Mutating an antibody against a 2Fe-2S ferredoxin

Target, the 2Fe-2S ferredoxin of Azovibrio restrictus: MFFFRKAPAHTVTVLPNPEVCPAGEVVPAMSGKSVVEILLDGDVEISHSCQMQCACTTCHIYVMEGEQFMTPMGAEEDRMLDQIQDRRRWSRLACQTVFEGGGDVVVEIRN

Starting antibody Fv: VH: QVQLQESGPGLVKPSETLSVTCTVSGGSISNYLVTQGWIRQPPGKGLEWIGSIYRSDRILYNPSLKSRVTISVDTSKNQFSLKLSSVTAADTAVYYCARQEMPIPGLSGSNKEEEKHHWGQGTLVTVSS VL: DIQMTQSPSTLSASVGDSVTITCRASQSIKNYHAWYQQKPGKAPKLLIYKINNLQSGVPSRFSGSGSGTEFTLTISSLQPDDFATYYCQQHGRRYITFGQGTKLEIK

Here is the predicted structure of the unmutated complex.
Amino acid sequence: MFFFRKAPAHTVTVLPNPEVCPAGEVVPAMSGKSVVEILLDGDVEISHSCQMQCACTTCHIYVMEGEQFMTPMGAEEDRMLDQIQDRRRWSRLACQTVFEGGGDVVVEIRN
Amino acid sequence: QVQLQESGPGLVKPSETLSVTCTVSGGSISNYLVTQGWIRQPPGKGLEWIGSIYRSDRILYNPSLKSRVTISVDTSKNQFSLKLSSVTAADTAVYYCARQEMPIPGLSGSNKEEEKHHWGQGTLVTVSS
Amino acid sequence: DIQMTQSPSTLSASVGDSVTITCRASQSIKNYHAWYQQKPGKAPKLLIYKINNLQSGVPSRFSGSGSGTEFTLTISSLQPDDFATYYCQQHGRRYITFGQGTKLEIK
Repeated sequence: MFFFRKAPAHTVTVLPNPEVCPAGEVVPAMSGKSVVEILLDGDVEISHSCQMQCACTTCHIYVMEGEQFMTPMGAEEDRMLDQIQDRRRWSRLACQTVFEGGGDVVVEIRN
Repeated sequence: QVQLQESGPGLVKPSETLSVTCTVSGGSISNYLVTQGWIRQPPGKGLEWIGSIYRSDRILYNPSLKSRVTISVDTSKNQFSLKLSSVTAADTAVYYCARQEMPIPGLSGSNKEEEKHHWGQGTLVTVSS
Repeated sequence: DIQMTQSPSTLSASVGDSVTITCRASQSIKNYHAWYQQKPGKAPKLLIYKINNLQSGVPSRFSGSGSGTEFTLTISSLQPDDFATYYCQQHGRRYITFGQGTKLEIK
């Protein structure tokens, strides 16, 4: 047991993105936080034009690994994702995807 | 273990198209953790980034070269290539291919977690009449 | 677009000296800053990534520091092998850019 507060046991790895993190990034994951919050807390500036209210698709991500550690997709998110031409079964809106702990996650920012 | 090797004609006439191919061994060019691309260096001068390949066919080019440059990928040969059109003597340079591998997921800062960088040895392409 | 400006362009020093090379970015680049060493006829060799992390196999007399727009490479107790050209690089913004280089010569 550490005397240090907090140090998260898990990480979110962000794949290289030419606009946001050209070299990629590995950031700490905190249970109960959305992927947008996790990335912003780690200085990965993912777009979130609708202020995280599920009214736009600018926070579109692919969850490449660790989808089982995230909250399931809700109906509003599903409807918003239907407007995206490159939607895949692993598409999520980062503002609506909450990390529940249990393992590491790998995401790709789609813009 | 990963090695990069440039190949192509070492001499190109002005106004023609310069072409260089990078062959990667010991690793896949389709790995989602890698970024690969091209850098050139005119003799006695500095380094100039030409462009980078991100996964899923995302290719980013240096704006100063964008109108003349094309980078392409051949996954079946594990190769990526550079074409530069309408060359002049100013395009005489050593052309390097390079690959950067993102660290294995986990705690950053261990020596096992360092970024992996690979450069080819470079190939001189001379533009001469 | 981000310009990377190194100073000095040429630096003369003796074995045993300590030297500092500076690199200025025209805009903030966070921590995605690297230093390369290049010897004639060879490809560049990564020395330092993410401002201050030594690449495996690089001697500890090399160190990096800086933040935002100002970055330094320090080489303490110069060895004969250290006389080369040094480049800074940013890769934290959309386009990758290199400094113009600093040639470190024997005095």

The site centres on the target's proline-rich loop from Leu15 to Gly24, with acidic side chains at Glu19 and, on neighbouring strands, Glu25 and Glu108. Antibody residues are marked HC (heavy chain) or LC (light chain) and numbered sequentially along each chain; unmarked residues belong to the target. All structures and binding changes here are computed, not measured. The starting antibody is the current lead as the steps begin.

Step 1. What does LC R94W, in CDR-L3, do? Prediction: The variant scores far below the current lead. LC Arg94 lies against Glu19 and forms a salt bridge that neutral tryptophan cannot make. That loss may matter in this particular design, but the variant has no reliable pose to confirm it.

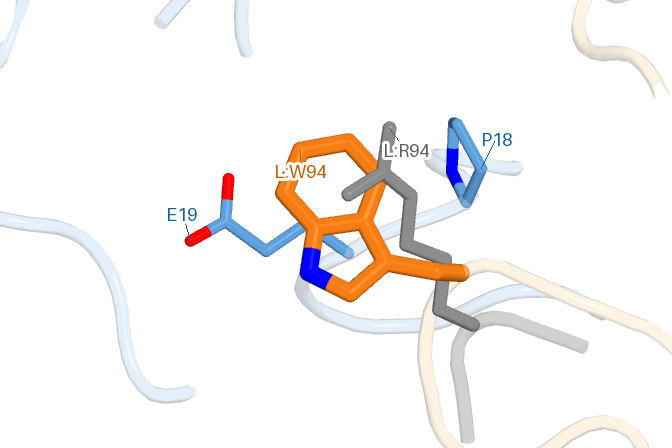
LC R94W near Pro18 and Glu19, with the old side chain gray, the new one orange and target residues blue, as in all close-ups. Throughout, dashed lines are the polar contacts of just the one model drawn; the text goes by what most predictions agree on, which may be fewer bonds.

Step 2. How does HC Y54D in CDR-H2 fare with LC G92R in CDR-L3? Prediction: The pair scores far below the current lead. HC Tyr54 covers Pro16, Asn17, Pro18 and Pro22, while LC Gly92 just grazes Pro22. A small, charged aspartate seems a poor partner for proline rings, and arginine could crowd the loop. With no dependable pose, neither mutation can be singled out.

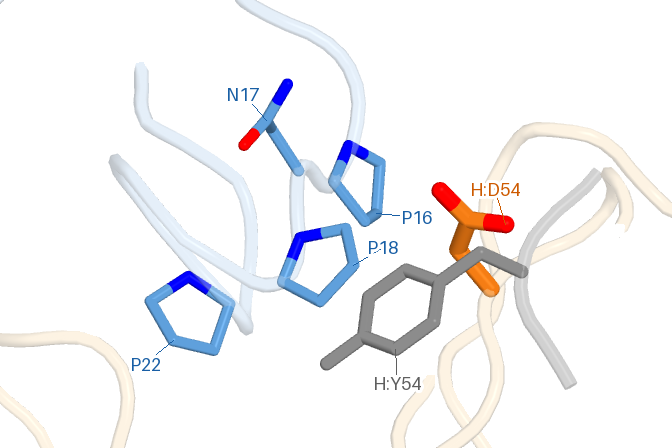
HC Y54D beside Pro16, Asn17, Pro18 and Pro22.

Step 3. What follows from HC R58T in CDR-H2 plus LC K50Y in CDR-L2? Prediction: This design also scores far below the current lead. HC Arg58 rests on Pro18, close to the like-charged Arg110, and LC Lys50 forms a salt bridge with Glu25. Threonine removes a possible repulsion but has less reach, and tyrosine gives up the charge pair. The variant's placement is too uncertain to show which matters.

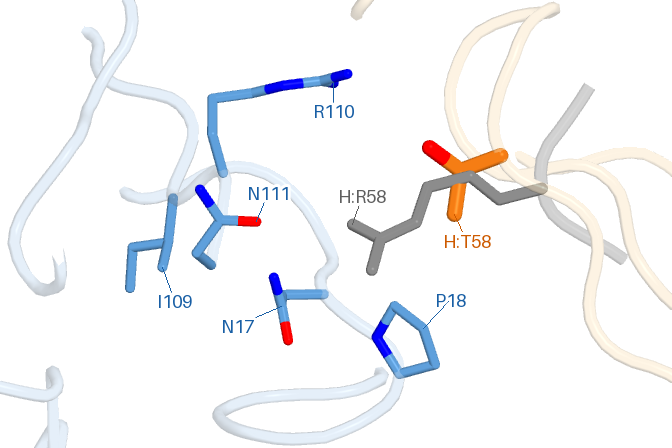
HC R58T with Asn17, Pro18, Ile109, Arg110 and Asn111.

Step 4. What if HC R58A is paired with LC R94S? Prediction: The result scores far below the current lead. Small side chains replace the arginines that meet Pro18 and Glu19. Losing surface and positive charge together is a plausible cause, though no trustworthy pose emerges.

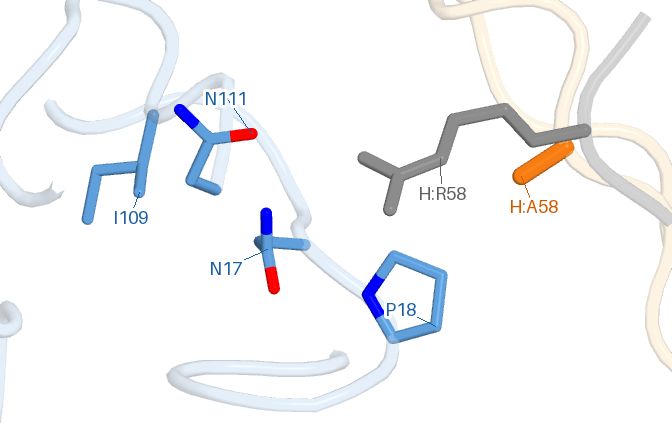
HC R58A with Asn17, Pro18, Ile109 and Asn111.

Step 5. How do HC Y32I in CDR-H1 and HC E113A in CDR-H3 fare? Prediction: Together they score above the current lead and are carried forward. HC Ile32 sits against Leu15, as the tyrosine did, and HC position 113 has no lasting target contact either way. Elsewhere, HC Met102 reaches Val14, the HC Gly106 backbone hydrogen-bonds to Asp104, and HC Arg58 is no longer close to Arg110. A subtly better fit or less negative charge could help, but the mutations are not tested separately.

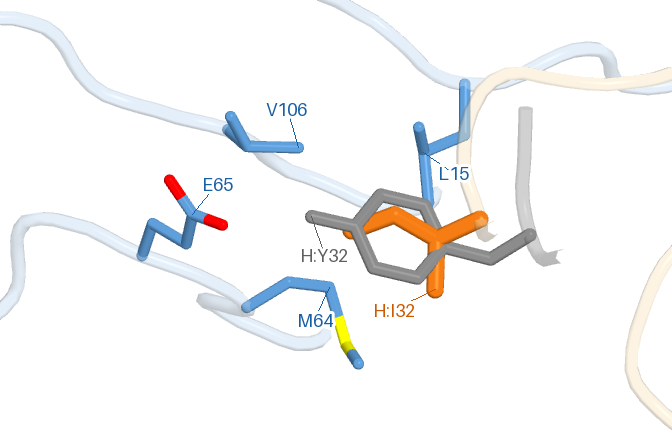
HC Y32I near Leu15, Met64, Glu65 and Val106.

Step 6. What comes of HC I32L with HC T35D, both in CDR-H1? Prediction: The variant scores far below the current lead. HC Ile32 contacts Leu15, and HC Thr35 brushes Pro16. Leucine keeps the hydrophobic character, whereas aspartate brings charge beside a proline. That makes aspartate the likelier problem, but this is an inference without a reliable pose.

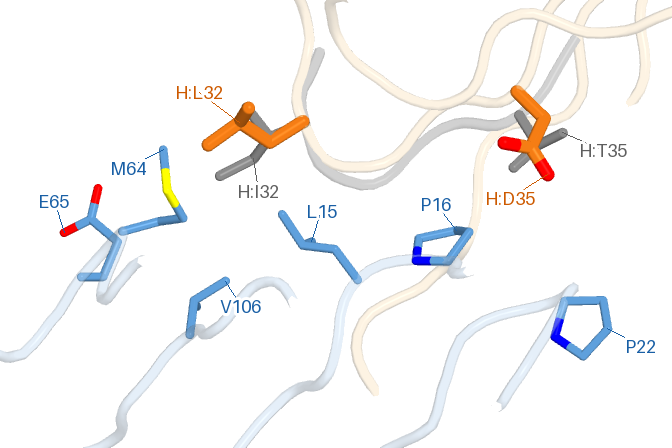
HC I32L and HC T35D with Leu15, Pro16, Pro22, Met64, Glu65 and Val106.

Step 7. What does HC L33F, in CDR-H1, do? Prediction: It scores above the current lead and is kept. HC Leu33 hardly reaches Thr13 and Leu15, while phenylalanine settles against both, probably because its broader ring fills the gap to this strand. The gain comes despite HC Met102 leaving Val14, HC Pro105 leaving Val106, and HC Gly106 losing its hydrogen bond to Asp104.

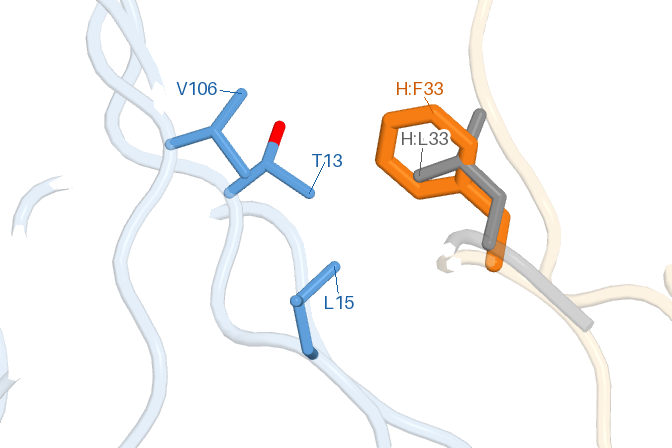
HC L33F beside Thr13, Leu15 and Val106.

Step 8. How does HC M102E in CDR-H3 fare with LC R94G? Prediction: The combination scores far below the current lead. HC Met102 nestles among Thr13, Pro16, Gly24 and Glu25, where glutamate could be partly buried beside another acid. Glycine also removes the LC Arg94 salt bridge to Glu19. Either could be responsible, and the model cannot place the variant with confidence.

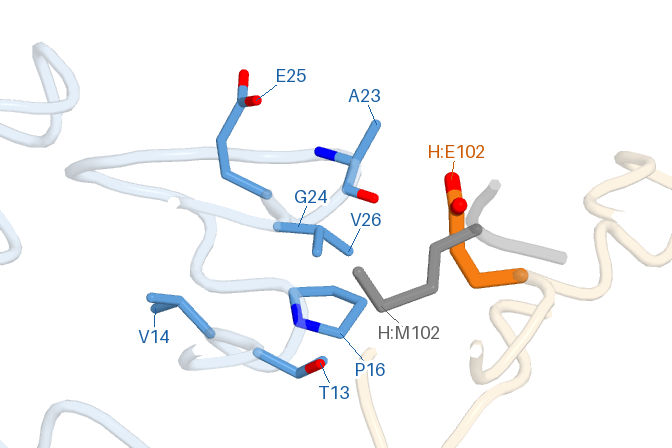
HC M102E, with the variant laid onto the earlier design's pose, among Thr13, Val14, Pro16, Ala23, Gly24, Glu25 and Val26.

Step 9. What happens with HC T35M alone? Prediction: Methionine scores far below the current lead. HC Thr35 by now sits against Pro16, but its replacement only skims Pro22, and HC Tyr54 loses contact with Asn17. The position appears to suit a compact, neutral side chain, which would also fit the aspartate result in step 6.

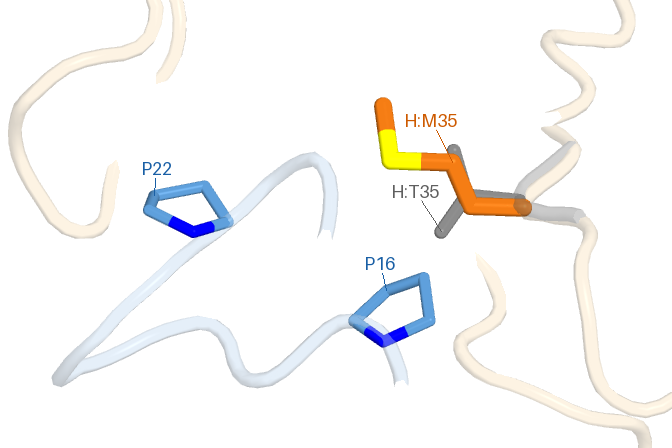
HC T35M near Pro16 and Pro22.

Step 10. What is the effect of HC F33N with HC N111K in CDR-H3? Prediction: The pair scores below the current lead. Small, polar HC Asn33 gives up the ring's contact with Thr13 and only brushes Leu15. HC position 111 holds no steady contact before or after. LC Tyr32 gains contact with Ala23, but HC Thr35 leaves Pro16. Given step 7, losing the ring is the likelier cause.

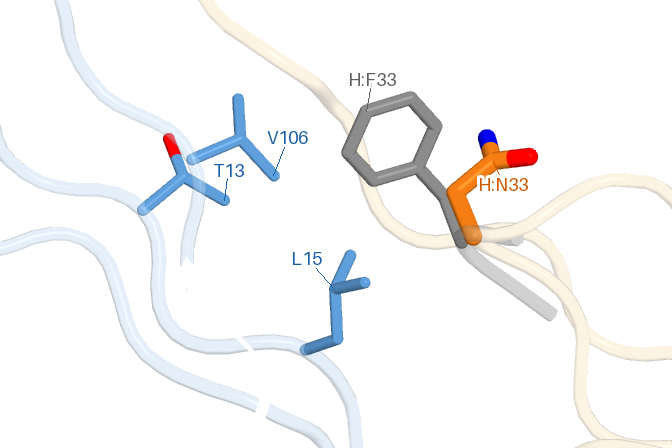
HC F33N beside Thr13, Leu15 and Val106.

Step 11. How do HC G106Y and HC E115Y, both in CDR-H3, fare? Prediction: They score above the current lead, and both are retained. Where glycine had no stable contact, HC Tyr106 hydrogen-bonds to Glu65 and lies against Asp104 and Val106. HC Glu115 only grazed Ala23; HC Tyr115 rests on it and hydrogen-bonds to the backbone of Ala23 and Gly24. Tyrosine offers both a flat surface and a hydroxyl, which may suit these mixed patches, though each mutation's share is unknown.

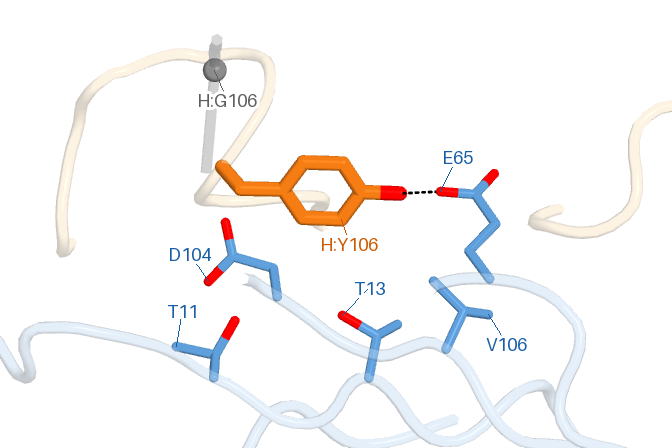
HC G106Y, with the old binder laid onto the new pose, near Thr11, Thr13, Glu65, Asp104 and Val106.

Step 12. What does HC Y54L do? Prediction: Leucine scores far below the current lead. It keeps Pro18 but loses the tyrosine's contacts with Pro16, Asn17 and Pro22. Hydrogen bonds from LC Lys30 to the Asp43 backbone and from LC Tyr32 to Glu25 disappear, and HC Arg55 nears the like-charged Arg110. New contacts, HC Met102 with Leu15 and LC Tyr32 with the Val20 backbone, do not compensate. Spanning the prolines seems to take a broad ring, consistent with step 2.

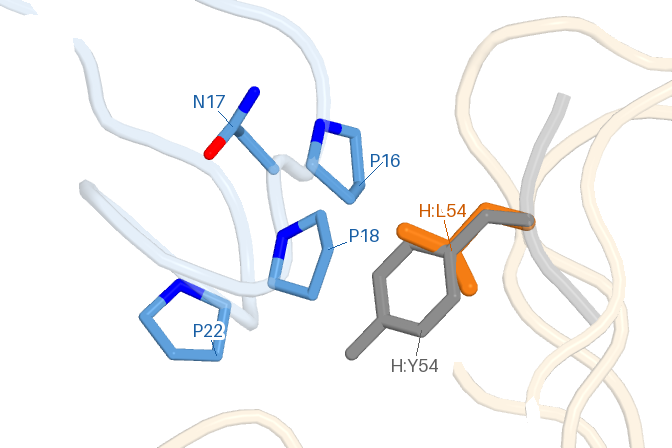
HC Y54L beside Pro16, Asn17, Pro18 and Pro22.

Step 13. What comes of HC K112H, in CDR-H3? Prediction: It scores level with the current lead and is not adopted. Neither side chain engages the target steadily, which probably explains the tolerance. Elsewhere, HC Pro105 gains Thr11 while HC Leu60 loses Pro18.

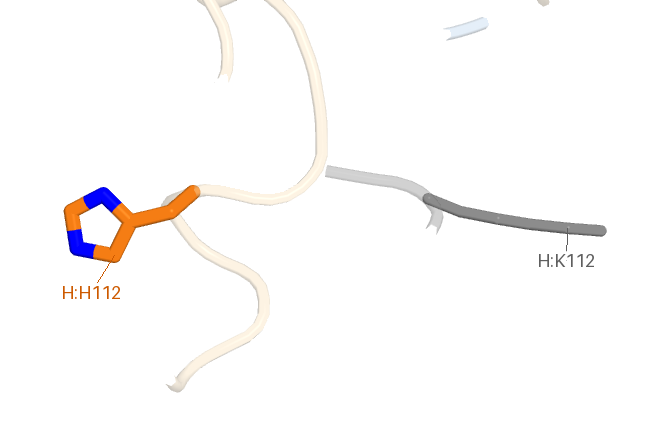
HC K112H, with the old binder laid onto the new pose and no target residue close enough to draw.

Step 14. How do LC R93K and LC R94W fare together? Prediction: They score about even with the current lead, which stays. LC Lys93 grazes Pro18 and Pro22, as arginine did. LC Trp94 trades the Glu19 salt bridge for contact with Pro18, including a hydrogen bond between backbones. HC Tyr54 gains a hydrogen bond to the Pro22 backbone, and LC Lys30 loses its bond to Asp43. The salt bridge is therefore replaceable here. The contrast with step 1 could reflect the improved heavy chain or LC Lys93.

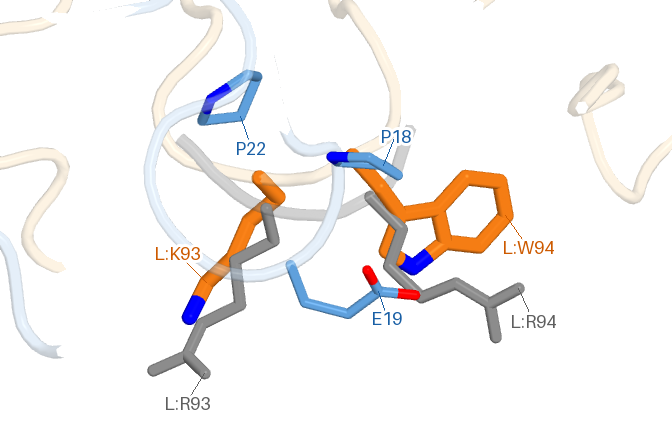
LC R94W and LC R93K near Pro18, Glu19 and Pro22.

Step 15. What does LC N31Y, in CDR-L1, do? Prediction: The score is essentially unchanged, so the current lead stands. Asparagine only brushes Glu25, whereas tyrosine lies against it and makes a hydrogen bond. HC Tyr54 also bonds to the Pro22 backbone. The contacts do not explain why these additions bring no gain.

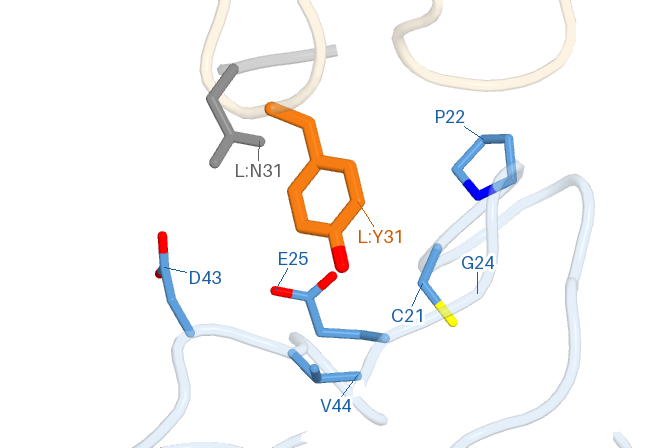
LC N31Y with Cys21, Pro22, Gly24, Glu25, Asp43 and Val44.

Step 16. What happens with HC Y106K? Prediction: Lysine scores on a par with the current lead and is not carried forward. It loses the tyrosine's contacts with Glu65 and Val106 and scarcely reaches Asp104. HC Asn111 gains hydrogen bonds to the Phe4 backbone, while HC Arg55 approaches Arg110. The new bonds may offset the losses, or HC Tyr115 may account for much of step 11's gain.

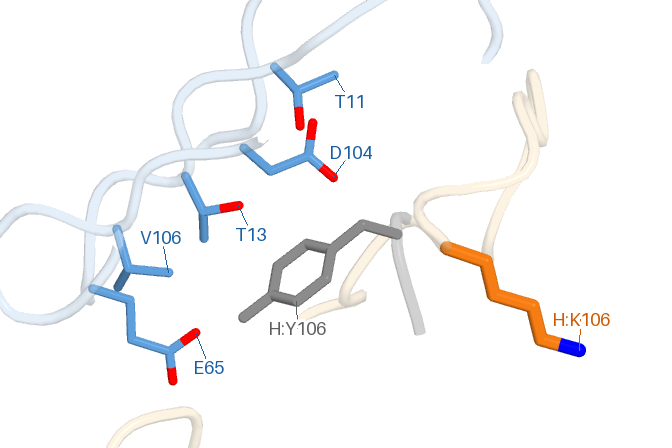
HC Y106K near Thr11, Thr13, Glu65, Asp104 and Val106.

Step 17. What is the effect of HC R55V, in CDR-H2? Prediction: Valine roughly ties with the current lead, which is kept. The salt bridge to Glu108 goes, but HC Val55 still touches that residue and adds Leu15, while HC Ser56 hydrogen-bonds to Glu108. Nonpolar contact and a neighbour's hydrogen bond apparently substitute for the charge pair.

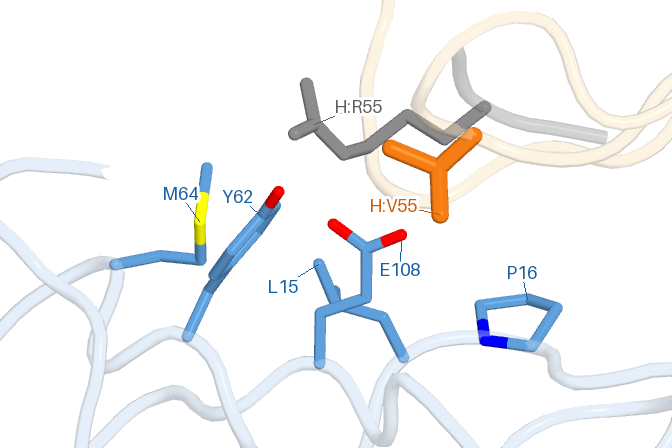
HC R55V with Leu15, Pro16, Tyr62, Met64 and Glu108.

The best design is the one from step 11, carrying HC Y32I, L33F, G106Y, E113A and E115Y with an unchanged light chain. It scores far above the start, and its predicted interface is confident.

Final sequence: VH: QVQLQESGPGLVKPSETLSVTCTVSGGSISNIFVTQGWIRQPPGKGLEWIGSIYRSDRILYNPSLKSRVTISVDTSKNQFSLKLSSVTAADTAVYYCARQEMPIPYLSGSNKAEYKHHWGQGTLVTVSS VL: DIQMTQSPSTLSASVGDSVTITCRASQSIKNYHAWYQQKPGKAPKLLIYKINNLQSGVPSRFSGSGSGTEFTLTISSLQPDDFATYYCQQHGRRYITFGQGTKLEIK

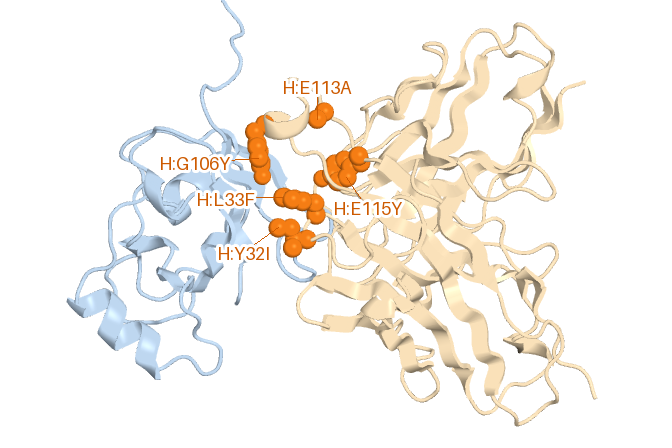
The whole final complex, with the target pale blue, the binder pale orange and side chains that differ from the start as orange spheres.

For this target, the predictions favor close coverage of the proline-rich loop and the strand leading into it. The clearest preferences are tyrosine at HC 54 across the prolines, phenylalanine at HC 33 against Thr13 and Leu15, and compact threonine at HC 35 beside Pro16. Less firmly, because they change only alongside other mutations, the predictions support isoleucine at HC 32, methionine at HC 102 and tyrosine at HC 115.

Around that core, the best model pairs LC Lys50 with Glu25, HC Arg58 and LC Arg94 with Glu19, and HC Arg55 with Glu108. Some of this is flexible: in the improved design, HC 55, HC 106 and LC 94 each accept a different kind of side chain without a predicted gain or loss. The predictions argue against shrinking the rings at HC 33 and HC 54 or lengthening HC 35. More tentatively, they disfavor acids at HC 35, 54 and 102, and removing two of these positive charges at once.